Interviewer: The target is a MarR family winged helix-turn-helix transcriptional regulator from Streptomycetaceae.

Target sequence: MVVEPVRSNAAQACPDADELALLKRWHALQSGVRRLTDDMLADVEAEQGLAPSSFQALMFLVTAPGQAAPMNQLSAALGFSTAGTTKLVDRLADAGLVERRPSDADRRVVYTALTSAGAESVLAASRSLARTLRARVVAPLGEDVFQALSEAVGSLDPFGTAPGTPPNGSPAVPSCP

Starting minibinder: MIYTFEEFKEFLKELKEELIEEIGVTEEQVEFAVYFLDNAKDQVRKKGTFSEEELEDYAQRLKEFLLFLKKR

This is the structural model for those sequences.
Amino acid sequence: MVVEPVRSNAAQACPDADELALLKRWHALQSGVRRLTDDMLADVEAEQGLAPSSFQALMFLVTAPGQAAPMNQLSAALGFSTAGTTKLVDRLADAGLVERRPSDADRRVVYTALTSAGAESVLAASRSLARTLRARVVAPLGEDVFQALSEAVGSLDPFGTAPGTPPNGSPAVPSCP
Amino acid sequence: MIYTFEEFKEFLKELKEELIEEIGVTEEQVEFAVYFLDNAKDQVRKKGTFSEEELEDYAQRLKEFLLFLKKR
């Protein structure tokens, strides 16, 4: 019969100093990336007038078939409630970036469709994001350090944001009109 | 039919080459379209396995976005 230790000794249940230091460094990394991402999206909003959720919605629509999607698909893609998605679509429609279209197949289904202005806005925002990424992250780290960071993360995450190994010296940003 | 992530990567490689030839876009335009599609919708990349319908949907979305970019 084995007697389990009494929980009166908190030191046995807690991370030791080395483990805590490791956890703190990981937390700092996670928090830093989150703050950098938030700052970059704030720059895009200041430059292009697109809030982060608006940018996300327009990115989804521009890549959707026919540059349109029904409300339930948009809500699922954004991870928002139906009510939250409706408010977002209202703002985008008021700004002329999307328009609502009833489905010919089922009149109860309303599609949110990208307008020409919405398409221009999302493409401009993607270029704005590249500029702030370069200014806030790539330039301060240097290209070699940024590339090493990207490769390190990619090696740990088989589905990562670093798709296969792009050729070294790849062009910075594709030309879009 | 169910496809692994490795099979998806091979599918994507072949799809990129096919679309470059069919549509006449540059490799850089294709890489931008893949990046943009992944940022807008990341469900395919997160699951680890993919149905045939998901691969066909991905191909359709990529082709339509490349045609959109070429038009501009």

Designer: Every structure and outcome here is a computed prediction, untested by experiment.

Interviewer: The first round tries L69Y in the binder's third helix. What happens?

Designer: It scores below the starting design. Neither version settles into a reliable position on the target, so contacts cannot explain the drop.

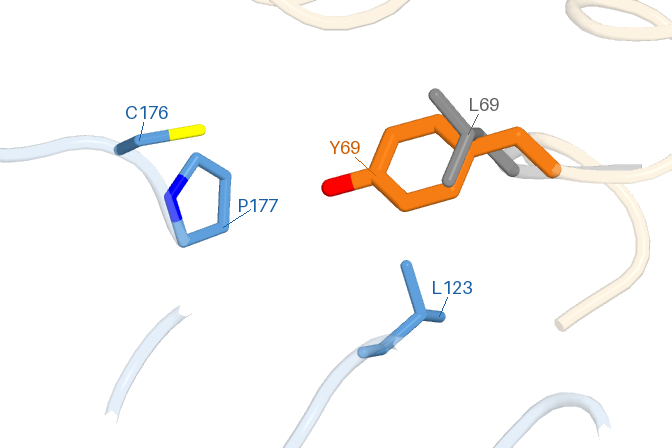
L69Y near target Leu123, Cys176 and Pro177, with the old side chain gray, the new one orange and target residues blue. The close-ups each come from a single predicted structure, whose polar contacts are dashed; only those that persist from model to model count as bonds in the text.

Interviewer: What about Y35W/F36M, in the second helix?

Designer: The modelled interaction gets much stronger, and this becomes the current lead. The binder now has a credible placement, with Trp35 against target Ser126 and Leu129, and Met36 against target Met59, Val62 and Thr63. A broad ring beside a flexible nonpolar chain plausibly suits this largely hydrophobic surface, though their contributions cannot be separated.

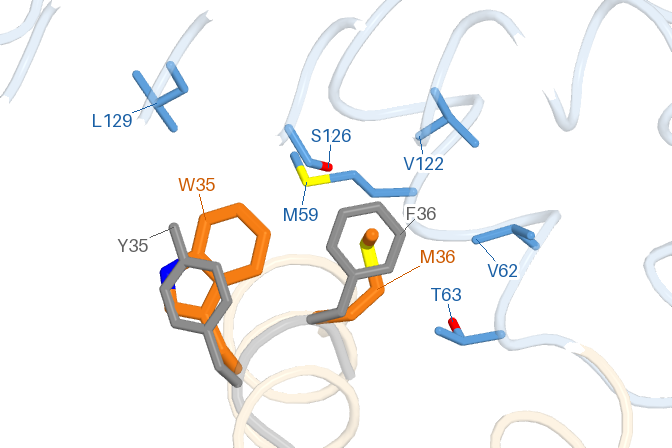
Y35W/F36M with target Met59, Val62, Thr63, Ser126 and Leu129.

Interviewer: And F32Y, in the same helix?

Designer: It scores above the current lead and is kept. Like phenylalanine, Tyr32 rests on target Leu123 and Ser126, but its hydroxyl adds a hydrogen bond to that serine. The binder also shifts: its Phe65 and Phe68 reach target Leu123, Phe68 leaves target Gln67, and Arg45 bonds to the backbone of target Phe159. The benefit could come from the new bond, the shift or both.

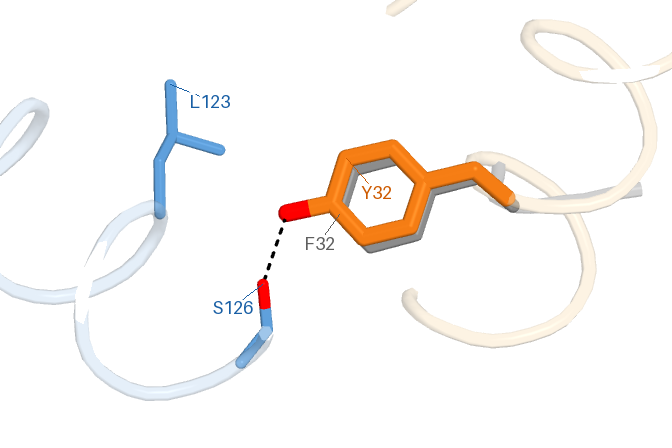
F32Y with target Leu123 and Ser126.

Interviewer: How does F5Y/A40V/R45L/L69V fare?

Designer: The modelled interaction weakens. In the first helix, Tyr5 keeps the old ring's contacts with target Pro158 and Phe159 and adds a hydrogen bond to the latter's backbone, while Leu45 gives up arginine's bond there. Val40 meets target Met59 and Phe60, as alanine does. Val69 loses a faint touch on target Leu123, and binder Phe65 leaves that residue too. These losses may outweigh the new bond, but no single replacement can be blamed.

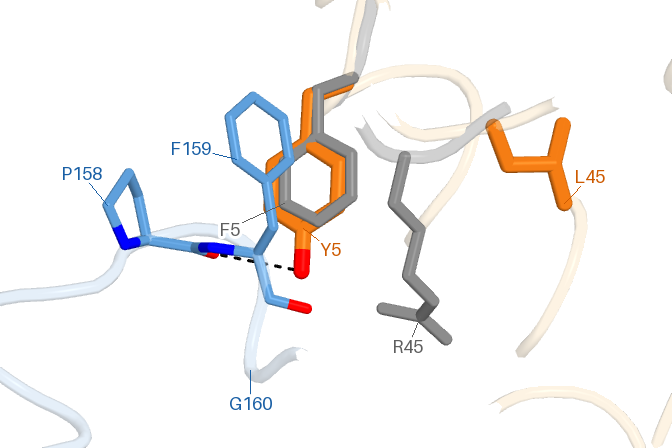
F5Y and R45L with target Pro158, Phe159 and Gly160.

Interviewer: What comes of K16E/R72L?

Designer: That pair scores below the current lead. Position 16, in the first helix, makes no lasting target contact with either charge. At the binder's tip, Arg72 lies against target Leu123, which the shorter leucine only grazes. Binder Arg61 gains contact with target Phe60, but lost reach at 72 or the more negative overall charge may matter more.

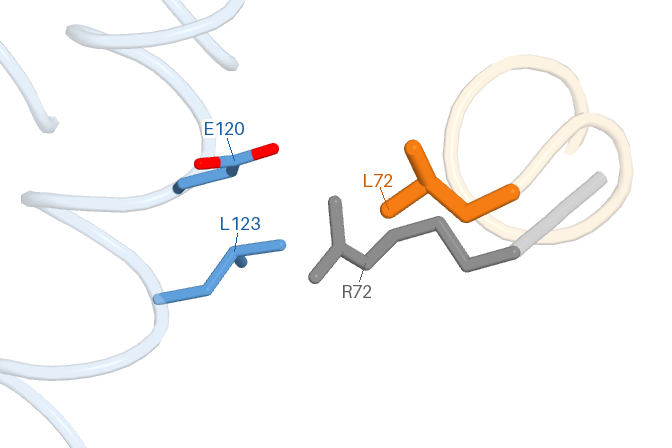
R72L with target Glu120 and Leu123.

Interviewer: Take W35S/R45E/G48M next.

Designer: The modelled interaction becomes far weaker, and the binder no longer docks reliably. Serine cannot cover target Ser126 and Leu129 as tryptophan does, and glutamate cannot donate arginine's hydrogen bond to the backbone of target Phe159. Methionine replaces a flexible loop glycine that skims that same residue. Losing the large ring is a plausible cause, but it is not tested alone.

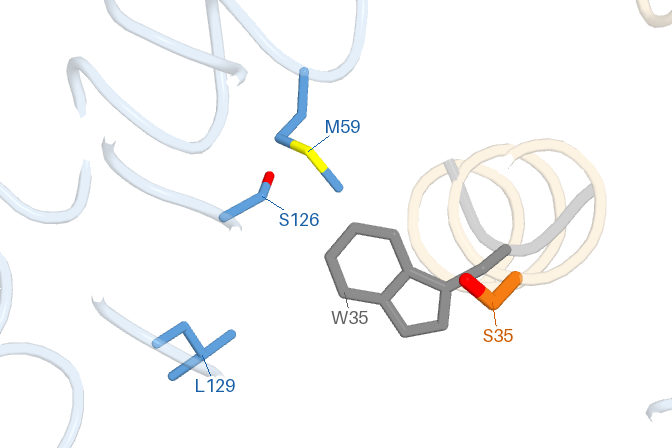
W35S with target Met59, Ser126 and Leu129.

Interviewer: And K9I/R45Y/L69F/R72K?

Designer: It scores far below the current lead, with no dependable placement. It replaces Arg45, bonded to target Phe159, and Arg72, resting on target Leu123, along with Lys9 and Leu69, which lightly touch target Thr161 and Leu123 respectively. Which change does the damage is unclear.

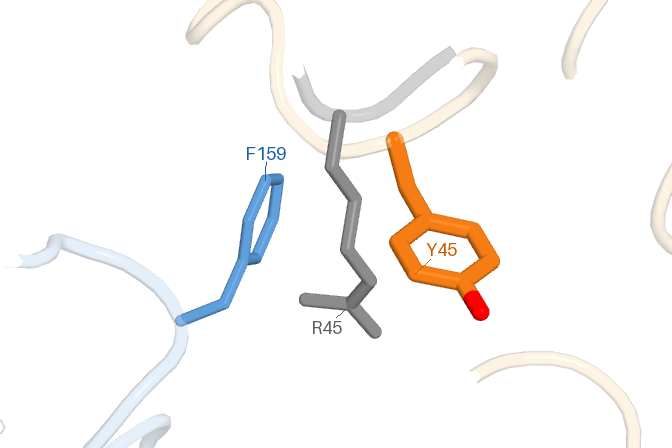
R45Y with target Phe159.

Interviewer: Where does K41M/Q60E/E64N land?

Designer: Above the current lead, which it replaces. In the second helix, Lys41 has no regular partner, whereas Met41 lies against target Phe60, a natural match for a nonpolar chain. In the third, position 60 brushes target Pro65 before and after, and Asn64 trades glutamate's hydrogen bond to the backbone of target Gly66 for a light touch on Pro65. The binder moves, bringing its Met36 onto target Val122. The added nonpolar contact may be what helps.

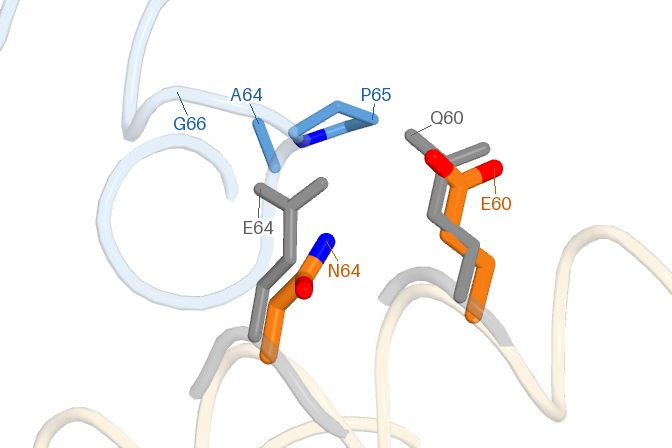
Q60E and E64N with target Ala64, Pro65 and Gly66.

Interviewer: What does F65Y do in the third helix?

Designer: It makes the modelled interaction much weaker. Phe65 nestles against target Val62, Thr63 and Leu123, while tyrosine keeps only Val62. As the binder shifts, its Phe5, Ala40 and Phe68 lose target Pro158, Phe60 and Val62 respectively, although Arg61 gains a hydrogen bond to the backbone of target Thr63. The hydroxyl probably fits poorly in this snug, mostly nonpolar site, unlike at position 32, where it finds a serine partner.

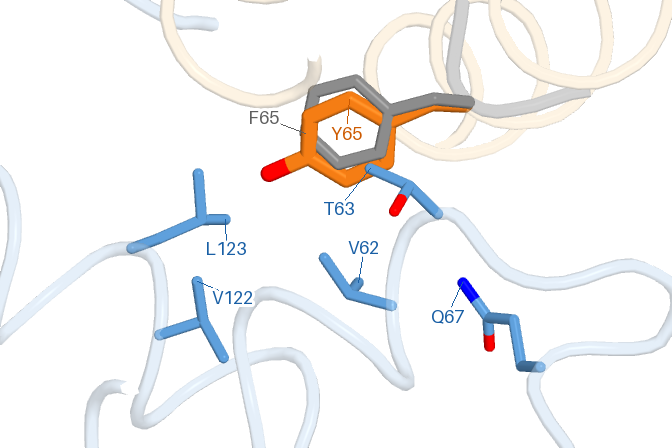
F65Y with target Val62, Thr63 and Leu123.

Interviewer: How about K9N, in the first helix?

Designer: It scores about level, so the current lead keeps its lysine. Lys9 only grazes target Pro163 and Gly164, and asparagine makes no lasting contact. In this arrangement there seems little to lose.

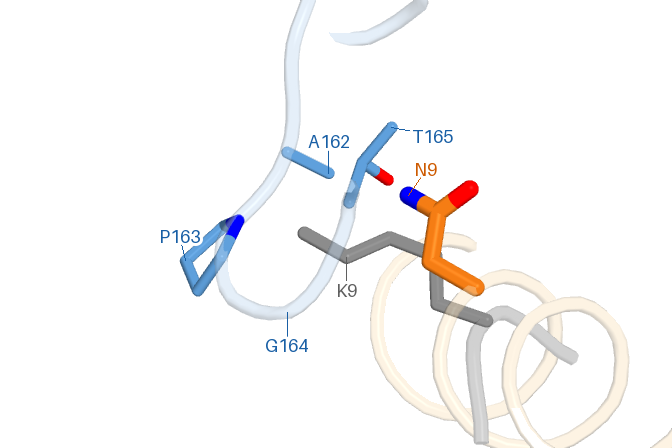
K9N with target Pro163, Gly164 and neighboring residues.

Interviewer: And F5V/R45L/E52K?

Designer: The modelled interaction strengthens, and all three are carried forward. Val5 retains phenylalanine's contacts with target Pro158 and Phe159. Arg45 has by now lost its bond, and leucine lightly touches target Phe159. Position 52, in the third helix, has no steady partner either way. The binder shifts so that its Phe8 and Lys9 meet target Phe159, with Lys9 also bonding to the backbone of Pro158. The smaller valine may let the first helix settle closer. R45L also appears in an earlier losing set, so its value may depend on context.

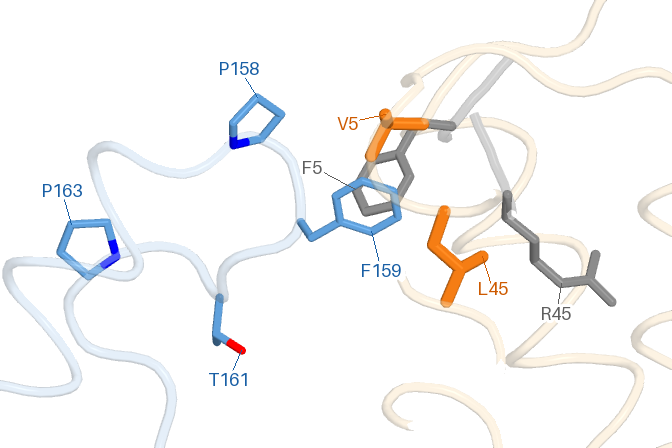
F5V and R45L with target Pro158, Phe159, Thr161 and Pro163.

Interviewer: What is the result of A40I/R72M?

Designer: It scores below the current lead. Ile40 extends alanine's contact with target Phe60 to Met59 and Thr63. Met72 keeps target Leu123 and reaches Pro177, but being uncharged, it loses the salt bridge Arg72 now makes with target Glu120. Binder Arg61 also leaves target Pro65. The missing charge pair or crowding at 40 could outweigh the extra contacts.

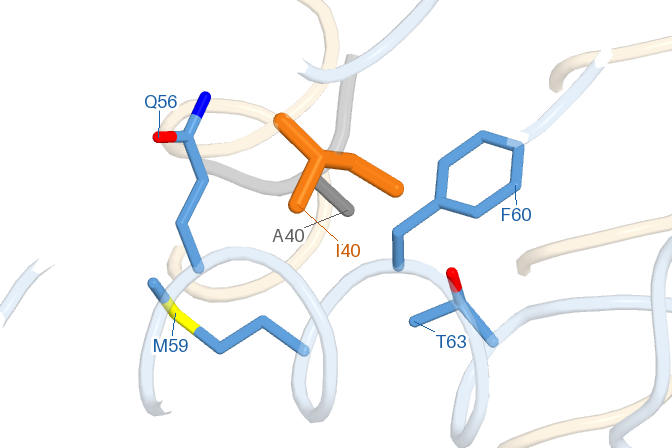
A40I with target Gln56, Met59, Phe60 and Thr63.

Interviewer: And F68M, in the third helix?

Designer: The modelled interaction gets weaker. Phe68 spans target Val62, Ala119 and Leu123, whereas methionine merely skims Val62 and Gln67. Binder Arg72 also loses its salt bridge to target Glu120. The rigid ring probably both fills this patch and steadies the end of the helix.

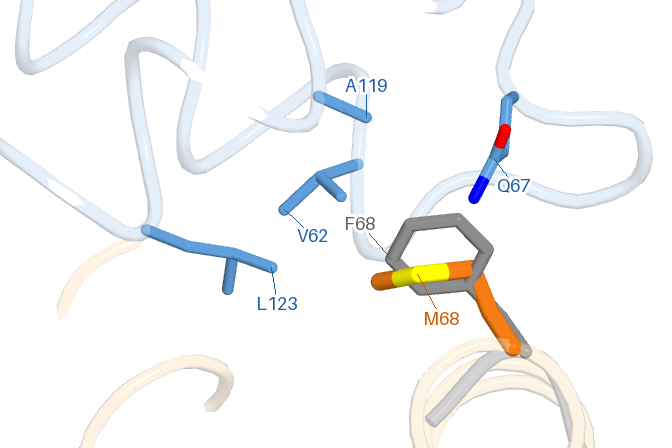
F68M with target Val62, Gln67, Ala119 and Leu123.

Interviewer: How does L12S/I23L/A33G/D42A compare?

Designer: It scores above the current lead and takes over. None of these positions, in the first and second helices, holds a contact with the target before or after. An effect on the binder's own shape is possible, but the contacts do not explain the gain.

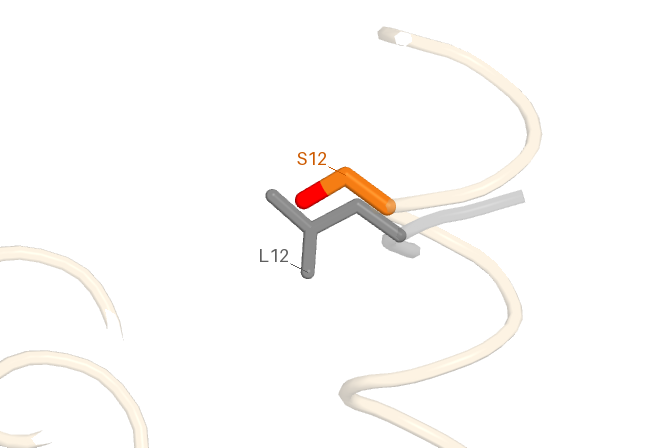
L12S, with no target residue close enough to be drawn.

Interviewer: What about L37V, in the second helix?

Designer: The modelled interaction grows stronger, and the replacement stays. Both side chains sit against target Thr63. With valine, binder Arg61 leaves target Pro65 and forms hydrogen bonds to Thr63 and the backbone of Phe60, while binder Ala40 loses target Met59. The shorter side chain may give the arginine room.

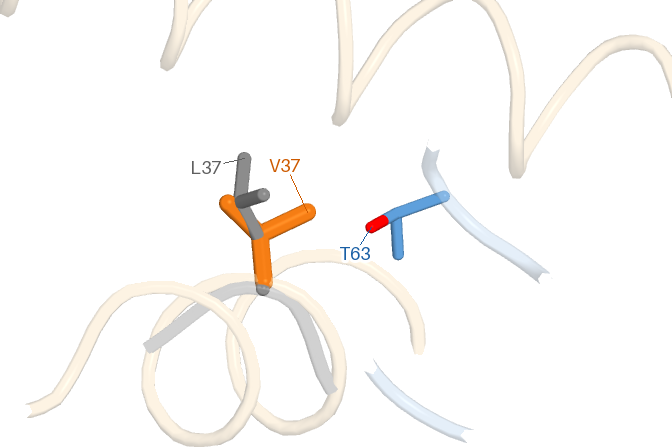
L37V with target Thr63.

Interviewer: Which design comes out best overall?

Designer: That one. It scores far above the start and has a confidently predicted interface, carrying F5V/L12S/I23L/F32Y/A33G/Y35W/F36M/L37V/K41M/D42A/R45L/E52K/Q60E/E64N.

Final sequence: MIYTVEEFKEFSKELKEELIEELGVTEEQVEYGVWMVDNAMAQVLKKGTFSKEELEDYAERLKNFLLFLKKR

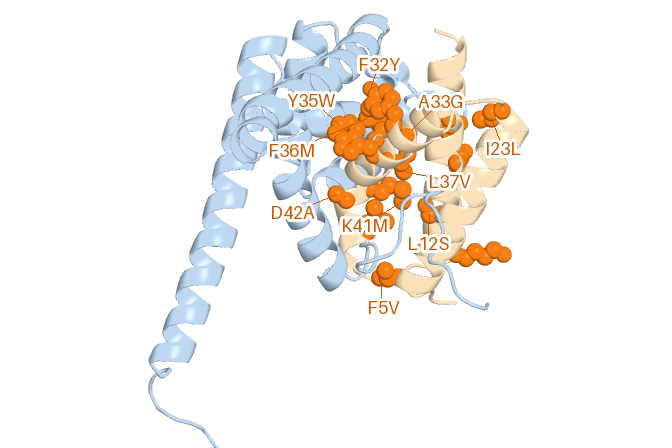
The final complex, with the target pale blue, the binder pale orange and side chains that differ from the start as orange spheres.

Interviewer: So what does this target want from a binder?

Designer: The predictions favor broad nonpolar coverage of the helical surface around target Met59, Val62, Thr63, Leu123 and Leu129. The binder's second helix supplies Tyr32, Trp35 and Met36, although Tyr32 ends up packing without its earlier hydrogen bond. The third helix adds phenylalanines at 65 and 68. Small side chains appear to suit binder positions 37 and 40, beside target Thr63 and Phe60. Binder Val5, Phe8, Lys9 and Phe50 form a second patch around target Phe159.

Polar contacts complete the modelled interface: binder Lys9 with the backbone of target Pro158 and Gly160, the backbone of binder Asn39 with target Gln56, binder Arg61 with target Phe60 and Thr63, and binder Arg72 with target Glu120.

The predictions argue most directly against a hydroxyl on the binder's ring at 65 or swapping the ring at 68 for methionine. Shrinking Trp35, enlarging Ala40 and replacing Arg72 also look unfavorable, though each is tried only alongside other replacements.